Biochemist: The target is a YacL family protein from Chitinimonas, possibly just one domain: MTRPSYQFELDETGQPHASLAGEIDQVADFLNTDVRRSSERCEEILSAIADIQQGTTPAWSCTGNLYELCLSTQGAAIANVYDETLAPAELTLAELATLVRDWHSLLAS

The starting nanobody, numbered sequentially like the target, is: QVQLQESGGGLVQAGGSLRLSCAASGSSFYVIRMGWYRQAPGKEREFVATIGRDGSILYADSVKGRFTISRDNAKNTVYLQMNSLKPEDTAVYYCAVRVLLLTGRLPLEPYWGQGTQVTVSS

Modelled complex:
């Protein structure tokens, strides 16, 4: 609860949508464009977080449509792959895990 | 600390080829993504190509089919093979390298090279 809560909902076509206070920041945009409806991607991210927290790997990354998600022992970064001059969005691993679990649950509803 | 060494620029006639390289050296880092940007006089810096450790490759539409990006992970080196060069490809080319530091910190900005001039004459 140290960060404002994201709003997750299904639109009229059944597509999931994330926003924060009525806006789409980079984290919401990552969920909307790179994760979308992929339960497999959610599971992959959660598994990578667990591996880092358990010390099995020091880092993990994947590239989606617009963003690269980078994970390390110090947290997560979401960086625009087309423009390296844009500052990445940063989260803790715990914050990212919560968001991805909640998104994953939305997809199952 | 990361140092970048760019090479391969120069003057070439239209239709010609050049190969750029950018080697990342130093200690205490793990390369995540390497890419190329370019800036012509009076214009904004623009994306050219990028390659991630996960194998992802992206190109700007203006260079697709003519430019090829590749990397040598053992050398932490990215290459840009530029074929069928046109006068509008004239620019300073910059490599950009995003790393994970051994401290686990993710840098807010990538490391940028100092740039190498590519000039394509007609």
């Amino acid at each position: 609860m140290t960060r404002p809560s994201y709003q997750f909902e299904l639109d009229e076509t059944g597509q999931p949508h994330a926003s924060l206070a009525g806006e789409i920041d980079q984290v919401a945009d990552f969920l909307n464009t790179d994760v979308r409806r992929s339960s497999e991607r959610c599971e992959e991210i959660l598994s990578a977080i667990a591996d880092i927290q358990q010390g099995t790997t020091p880092a993990w990354s994947c590239t989606g449509n617009l963003y690269e998600l980078c994970l390390s022992t110090q947290g997560a970064a979401i960086a625009n792959v087309y423009d390296e001059t844009l500052a990445p969005a940063e989260l803790t691993l715990a914050e990212l895990a919560t968001l991805v679990r909640d998104w994953h649950s939305l997809l199952a509803s | 600390q990361v140092q970048l060494q760019e090479s391969g620029g120069g003057l070439v006639q239209a239709g010609g080829s050049l190969r750029l390289s950018c080697a990342a050296s130093g200690s205490s880092f793990y390369v995540i993504r390497m890419g190329w940007y370019r800036q012509a006089p009076g214009k904004e810096r623009e994306f050219v190509a990028t390659i991630g450790r996960d194998g992802s490759i992206l190109y700007a539409d203006s260079v697709k089919g003519r430019f090829t990006i590749s990397r040598d992970n053992a050398k932490n080196t990215v290459y840009l093979q530029m074929n069928s060069l046109k006068p509008e490809d004239t620019a300073v080319y910059y490599c950009a390298v995003r790393v994970l530091l051994l401290t686990g910190r993710l840098p807010l900005e990538p490391y940028w090279g100092q740039g190498t001039q590519v000039t394509v004459s007609s």

Structural biologist: Every structure and binding outcome here is computed rather than measured.

Biochemist: What does the first step, I32→V/L58→I in the nanobody, do?

Structural biologist: Predicted binding is weaker, so the start remains our baseline. In CDR1, valine keeps isoleucine's contact with target C70 and adds E68. In CDR2, I58 still meets target Y82 but loses V81. That loss may matter, though neither mutation is tested alone.

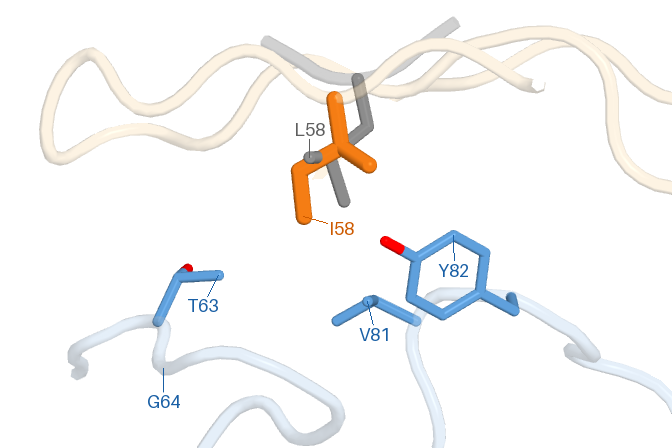
L58→I near target V81 and Y82, with the old side chain gray, the new one orange and target residues blue. Throughout, dashed lines are the polar contacts of just the one model drawn; the text goes by what most predictions agree on, which may be fewer bonds.

Biochemist: What about L58→E/P107→Q?

Structural biologist: It ranks far lower, with no reliable binding arrangement. L58 lies against target V81 and Y82, a largely nonpolar patch that probably suits a charge poorly. P107, in CDR3, has no steady contact, but replacing it could loosen the loop.

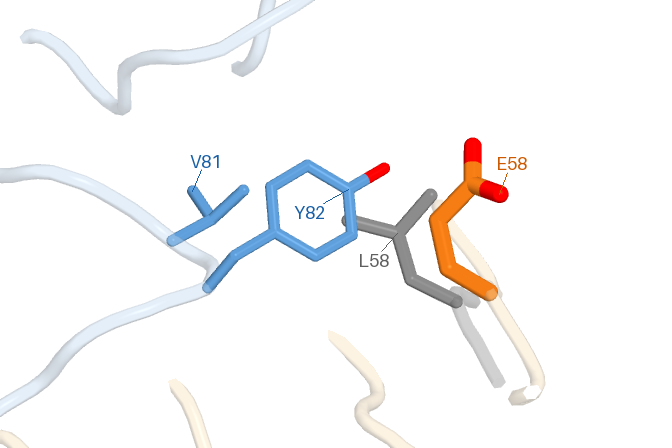
L58→E beside target V81 and Y82.

Biochemist: And Y30→P/R33→N, both in CDR1?

Structural biologist: Predicted binding is greatly reduced, and the nanobody's placement becomes uncertain. Y30 only grazes target A59, whereas R33 hydrogen-bonds to target T63, contacts V81 and forms a salt bridge with E68. Short, neutral asparagine cannot supply that bridge, a plausible cost.

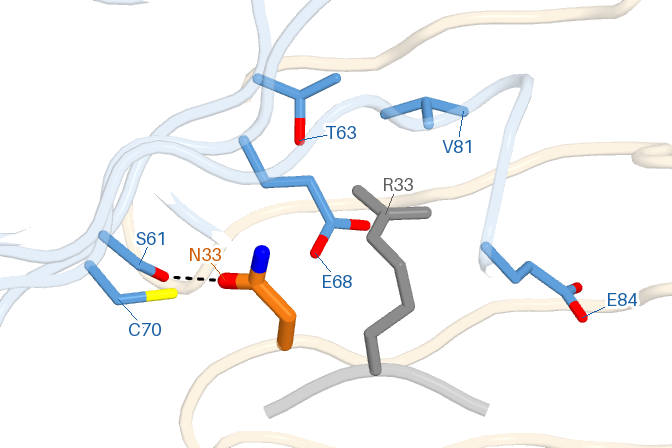
R33→N among target T63, E68 and V81.

Biochemist: How does D54→E/P107→F/L108→R fare?

Structural biologist: It is a much poorer predicted binder, without a dependable model of the complex. D54, in CDR2, touches target C62 and hydrogen-bonds to T63, including its backbone; glutamate may be too long for that geometry. L108, in CDR3, rests against target E90, but any attraction to arginine fails to rescue this combination.

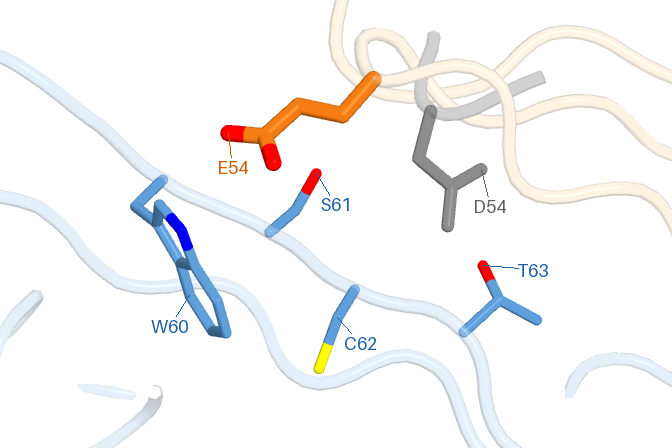
D54→E near target C62 and T63.

Biochemist: Suppose CDR3 takes L100→Q/L106→F?

Structural biologist: Predicted binding is far weaker, with no clear docking. L100 contacts target A59 and S72, while L106 covers C70, A76 and A77. These small target residues may favor leucine's nonpolar, moderate bulk over a polar amide or a rigid ring.

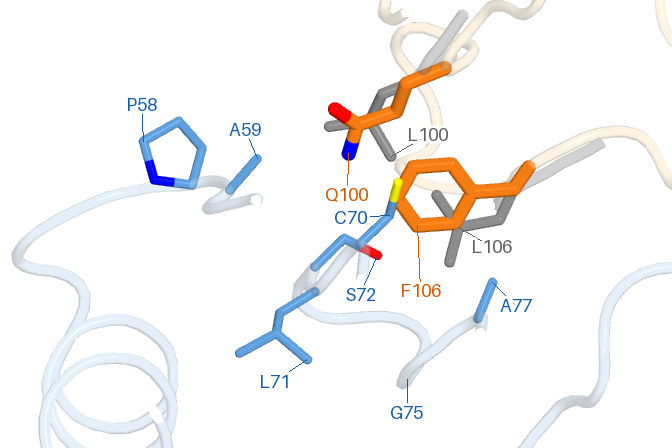
L100→Q/L106→F by target A59, C70, S72 and A77.

Biochemist: What happens with T50→A/L108→N?

Structural biologist: That ranks much lower, and the orientation is unresolved. T50, in CDR2, merely brushes target V81, and L108 leans on target E90. Both replacements remove surface, but such modest contacts don't readily explain so large a drop.

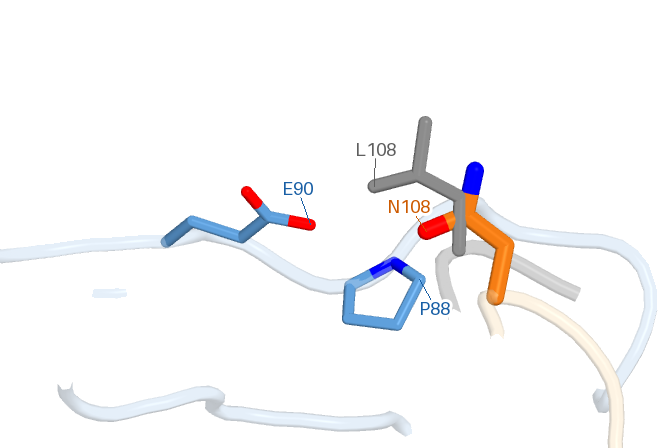
L108→N near target P88 and E90.

Biochemist: And A96→L/G104→W/L106→R in CDR3?

Structural biologist: Predicted binding is sharply reduced, leaving no trustworthy placement. A96 hardly reaches target E84. G104's backbone hydrogen-bonds to target S72, perhaps in a shape tryptophan cannot adopt, and arginine brings charge to L106's nonpolar site on target C70, A76 and A77.

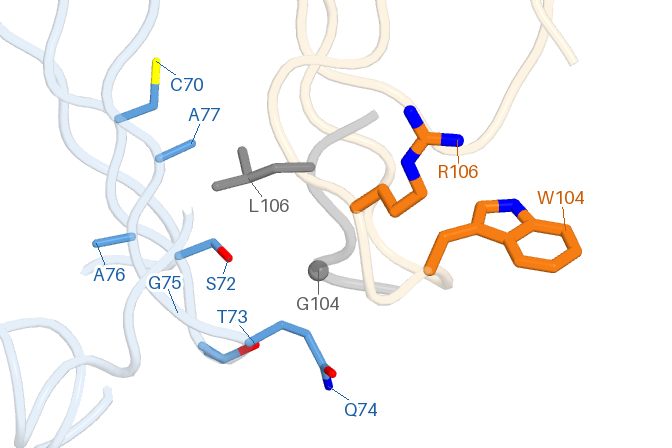
G104→W/L106→R laid onto the baseline's pose, near target C70, S72, A76 and A77.

Biochemist: What does R33→Y/D54→S give?

Structural biologist: A far poorer predicted binder, with no convincing docking. Serine removes the unfavorable closeness of D54 to the similarly charged target E68, but may miss T63. Tyrosine, like asparagine earlier, cannot replace R33's salt bridge to that glutamate.

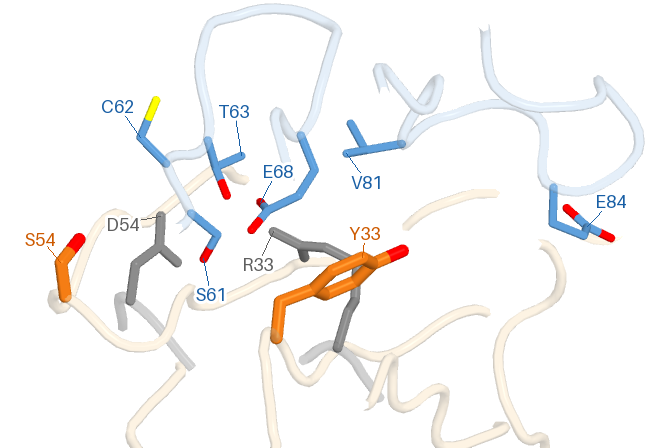
R33→Y/D54→S around target T63 and E68.

Biochemist: How about G52→A/P110→K?

Structural biologist: Predicted binding is much stronger, making this the new baseline. At the end of CDR3, K110 keeps proline's contact with target E84 and adds a salt bridge. In CDR2, A52 skims target T63 and E68, where glycine has no steady contact.

The nanobody also shifts: its Y30 settles against target A59 and W60, and I32 reaches target E68. R33 loses its hydrogen bond to target T63, and framework Y37 and F47 stop resting on target E84 and Y82, respectively. The charge pairing is an attractive explanation, but alanine may contribute.

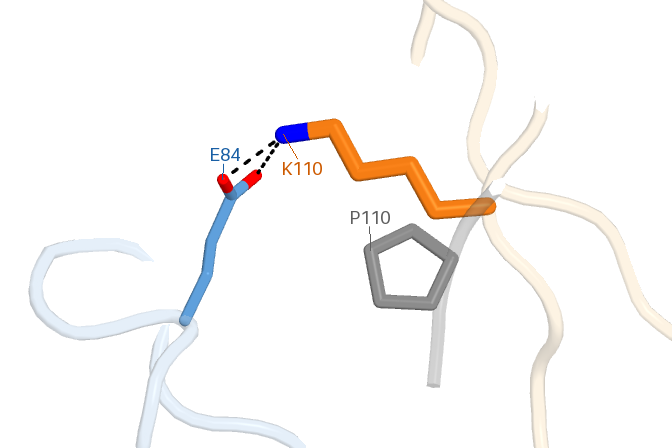
P110→K beside target E84.

Biochemist: From there, what about D54→Q/L102→A?

Structural biologist: It ranks far lower. Q54 trades the hydrogen bond to target T63's backbone for contact with W60, and A102 loses leucine's light CDR3 contacts around target P58 and Q74. The nanobody moves, gaining an R33 hydrogen bond to target S61 but pulling I32 off target E68 and C70. Aspartate may help hold the baseline orientation.

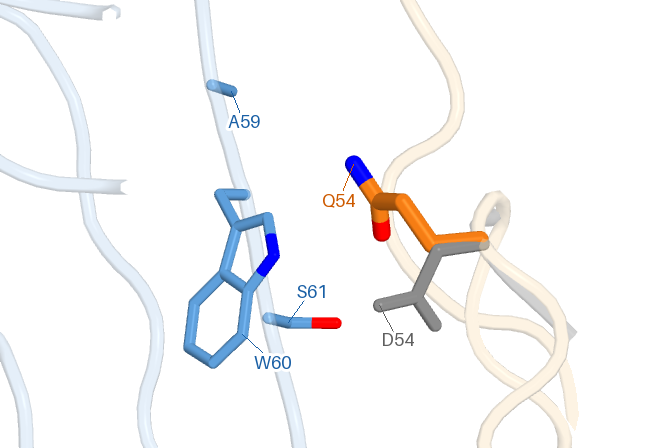
D54→Q near target A59, W60 and S61, with the old binder laid onto the new pose.

Biochemist: And I32→M/L100→S/L108→N?

Structural biologist: Predicted binding is greatly reduced, and no arrangement is credible. In the baseline, all three positions meet target C70, with L108 also covering A77 and P88. Swapping both leucines for smaller polar residues probably dismantles a hydrophobic cluster; methionine's part is unclear.

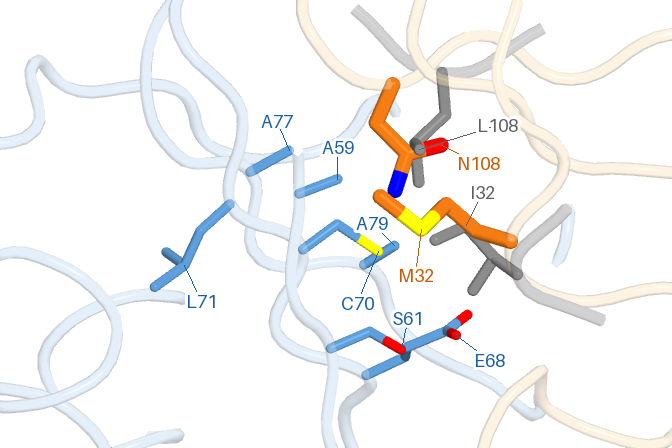
I32→M/L108→N around target E68, C70 and A77.

Biochemist: What comes of A52→S/S56→N/K110→P?

Structural biologist: Much weaker predicted binding, with the docking in doubt. Restoring proline removes the salt bridge to target E84. However, A52 and S56 both sit by target T63, where larger side chains could crowd CDR2, so lysine's contribution isn't isolated.

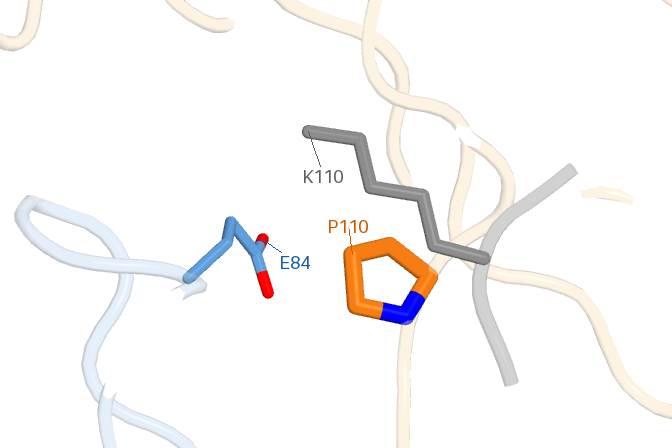
K110→P beside target E84.

Biochemist: And L102→K/L108→Y?

Structural biologist: The variant is a far poorer predicted binder and cannot be placed reliably. L102's contacts are only glancing, but L108 fits against target C70, A77 and P88, where tyrosine may be too bulky.

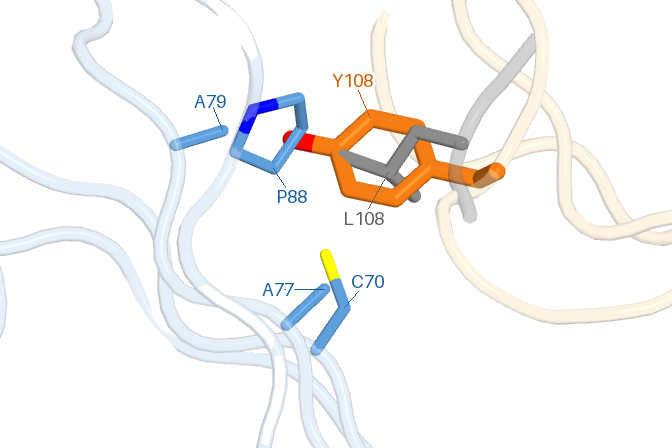
L108→Y among target C70, A77 and P88.

Biochemist: What does I32→V/R53→H/L58→I do?

Structural biologist: Predicted binding is improved, and this becomes the baseline. V32 keeps target C70 but gives up E68, while I58 adds target V81 to Y82. H53, in CDR2, only brushes target S61, as arginine does. Elsewhere, Y30 gains hydrogen bonds to that serine, including its backbone, which may help. The mutations at 32 and 58 rank lower together in the starting design, so their effect seems to depend on the shifted pose or on histidine.

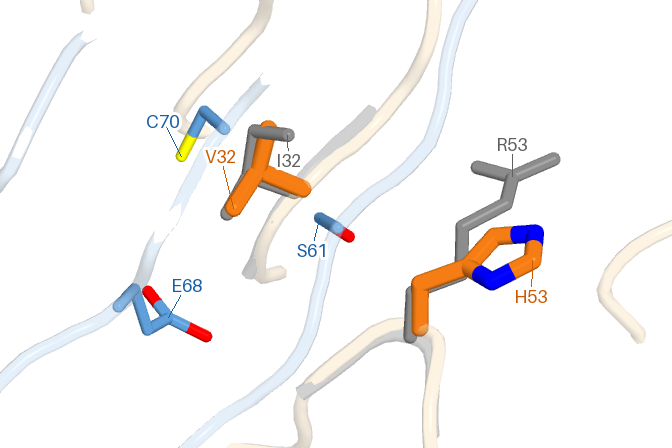
I32→V/R53→H near target S61, E68 and C70.

Biochemist: How does V31→P/P107→T compare?

Structural biologist: It ranks higher and is carried forward. Position 31, in CDR1, has no steady target contact before or after, and T107 loses proline's faint touch on target E90. The benefit is probably indirect, through loop shape: nanobody R98, L100 and L108 gain contacts with target E84, S72 and P88, respectively, although L102 leaves target P58.

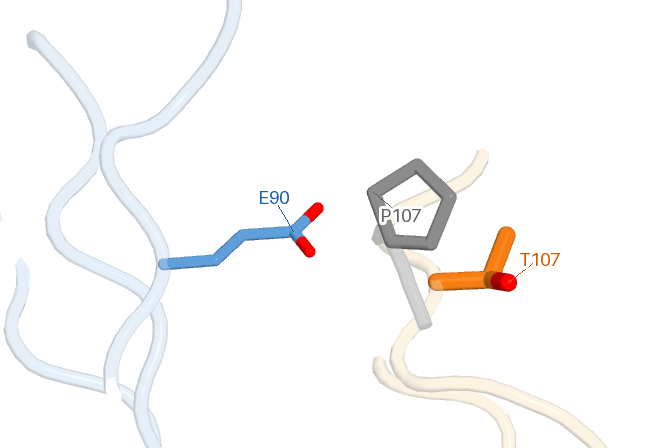
P107→T near target E90.

Biochemist: And R33→Q/I58→M/L106→P?

Structural biologist: Predicted binding is far weaker. Q33 loses the salt bridge to target E68 and just skims V81 and E84. M58 retains target Y82. P106 keeps most of leucine's contacts but loses target A77, while L100 and L108 slip off target S72 and P88. Lost charge pairing and a distorted CDR3 could both contribute.

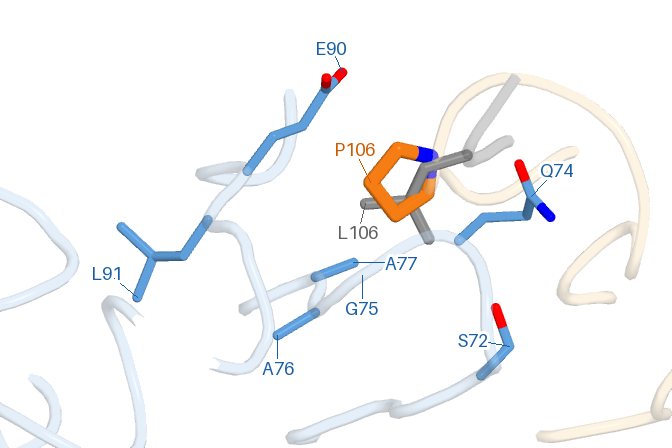
L106→P near target Q74, G75, A76, A77 and E90.

Biochemist: Which design is best overall?

Structural biologist: The one carrying V31→P/I32→V/G52→A/R53→H/L58→I/P107→T/P110→K. It ranks far higher than the start and has a confidently predicted interface: QVQLQESGGGLVQAGGSLRLSCAASGSSFYPVRMGWYRQAPGKEREFVATIAHDGSIIYADSVKGRFTISRDNAKNTVYLQMNSLKPEDTAVYYCAVRVLLLTGRLTLEKYWGQGTQVTVSS

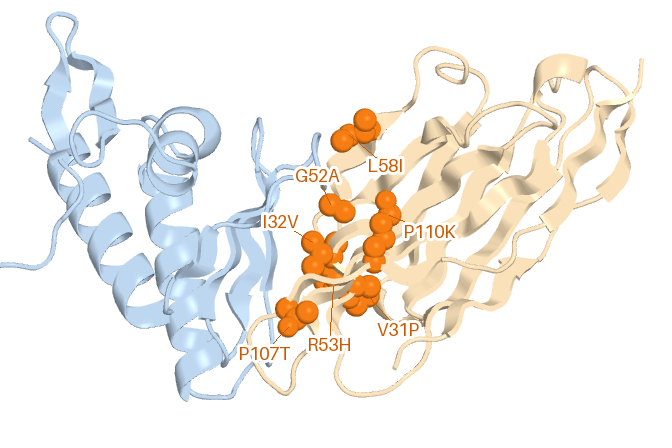
The final complex, with the target pale blue, the nanobody pale orange and side chains that differ from the start as orange spheres.

Biochemist: So what does this target want from a binder?

Structural biologist: The predictions favor positive side chains at nanobody positions 33 and 110, where arginine and lysine pair with target E68 and E84. They also favor aliphatic side chains around target C70 and A77, supplied by V32 and the leucines at 100, 106 and 108, with I58 against target Y82. Hydrogen bonds complete the fit: nanobody Y30 to target S61, the short D54 to target T63, and L102's backbone to target Q74.

They disfavor combinations that remove R33's charge, replace D54, or put polar, charged or ring-containing residues in place of those three leucines. Because every step combines mutations, these preferences for individual positions remain inferences.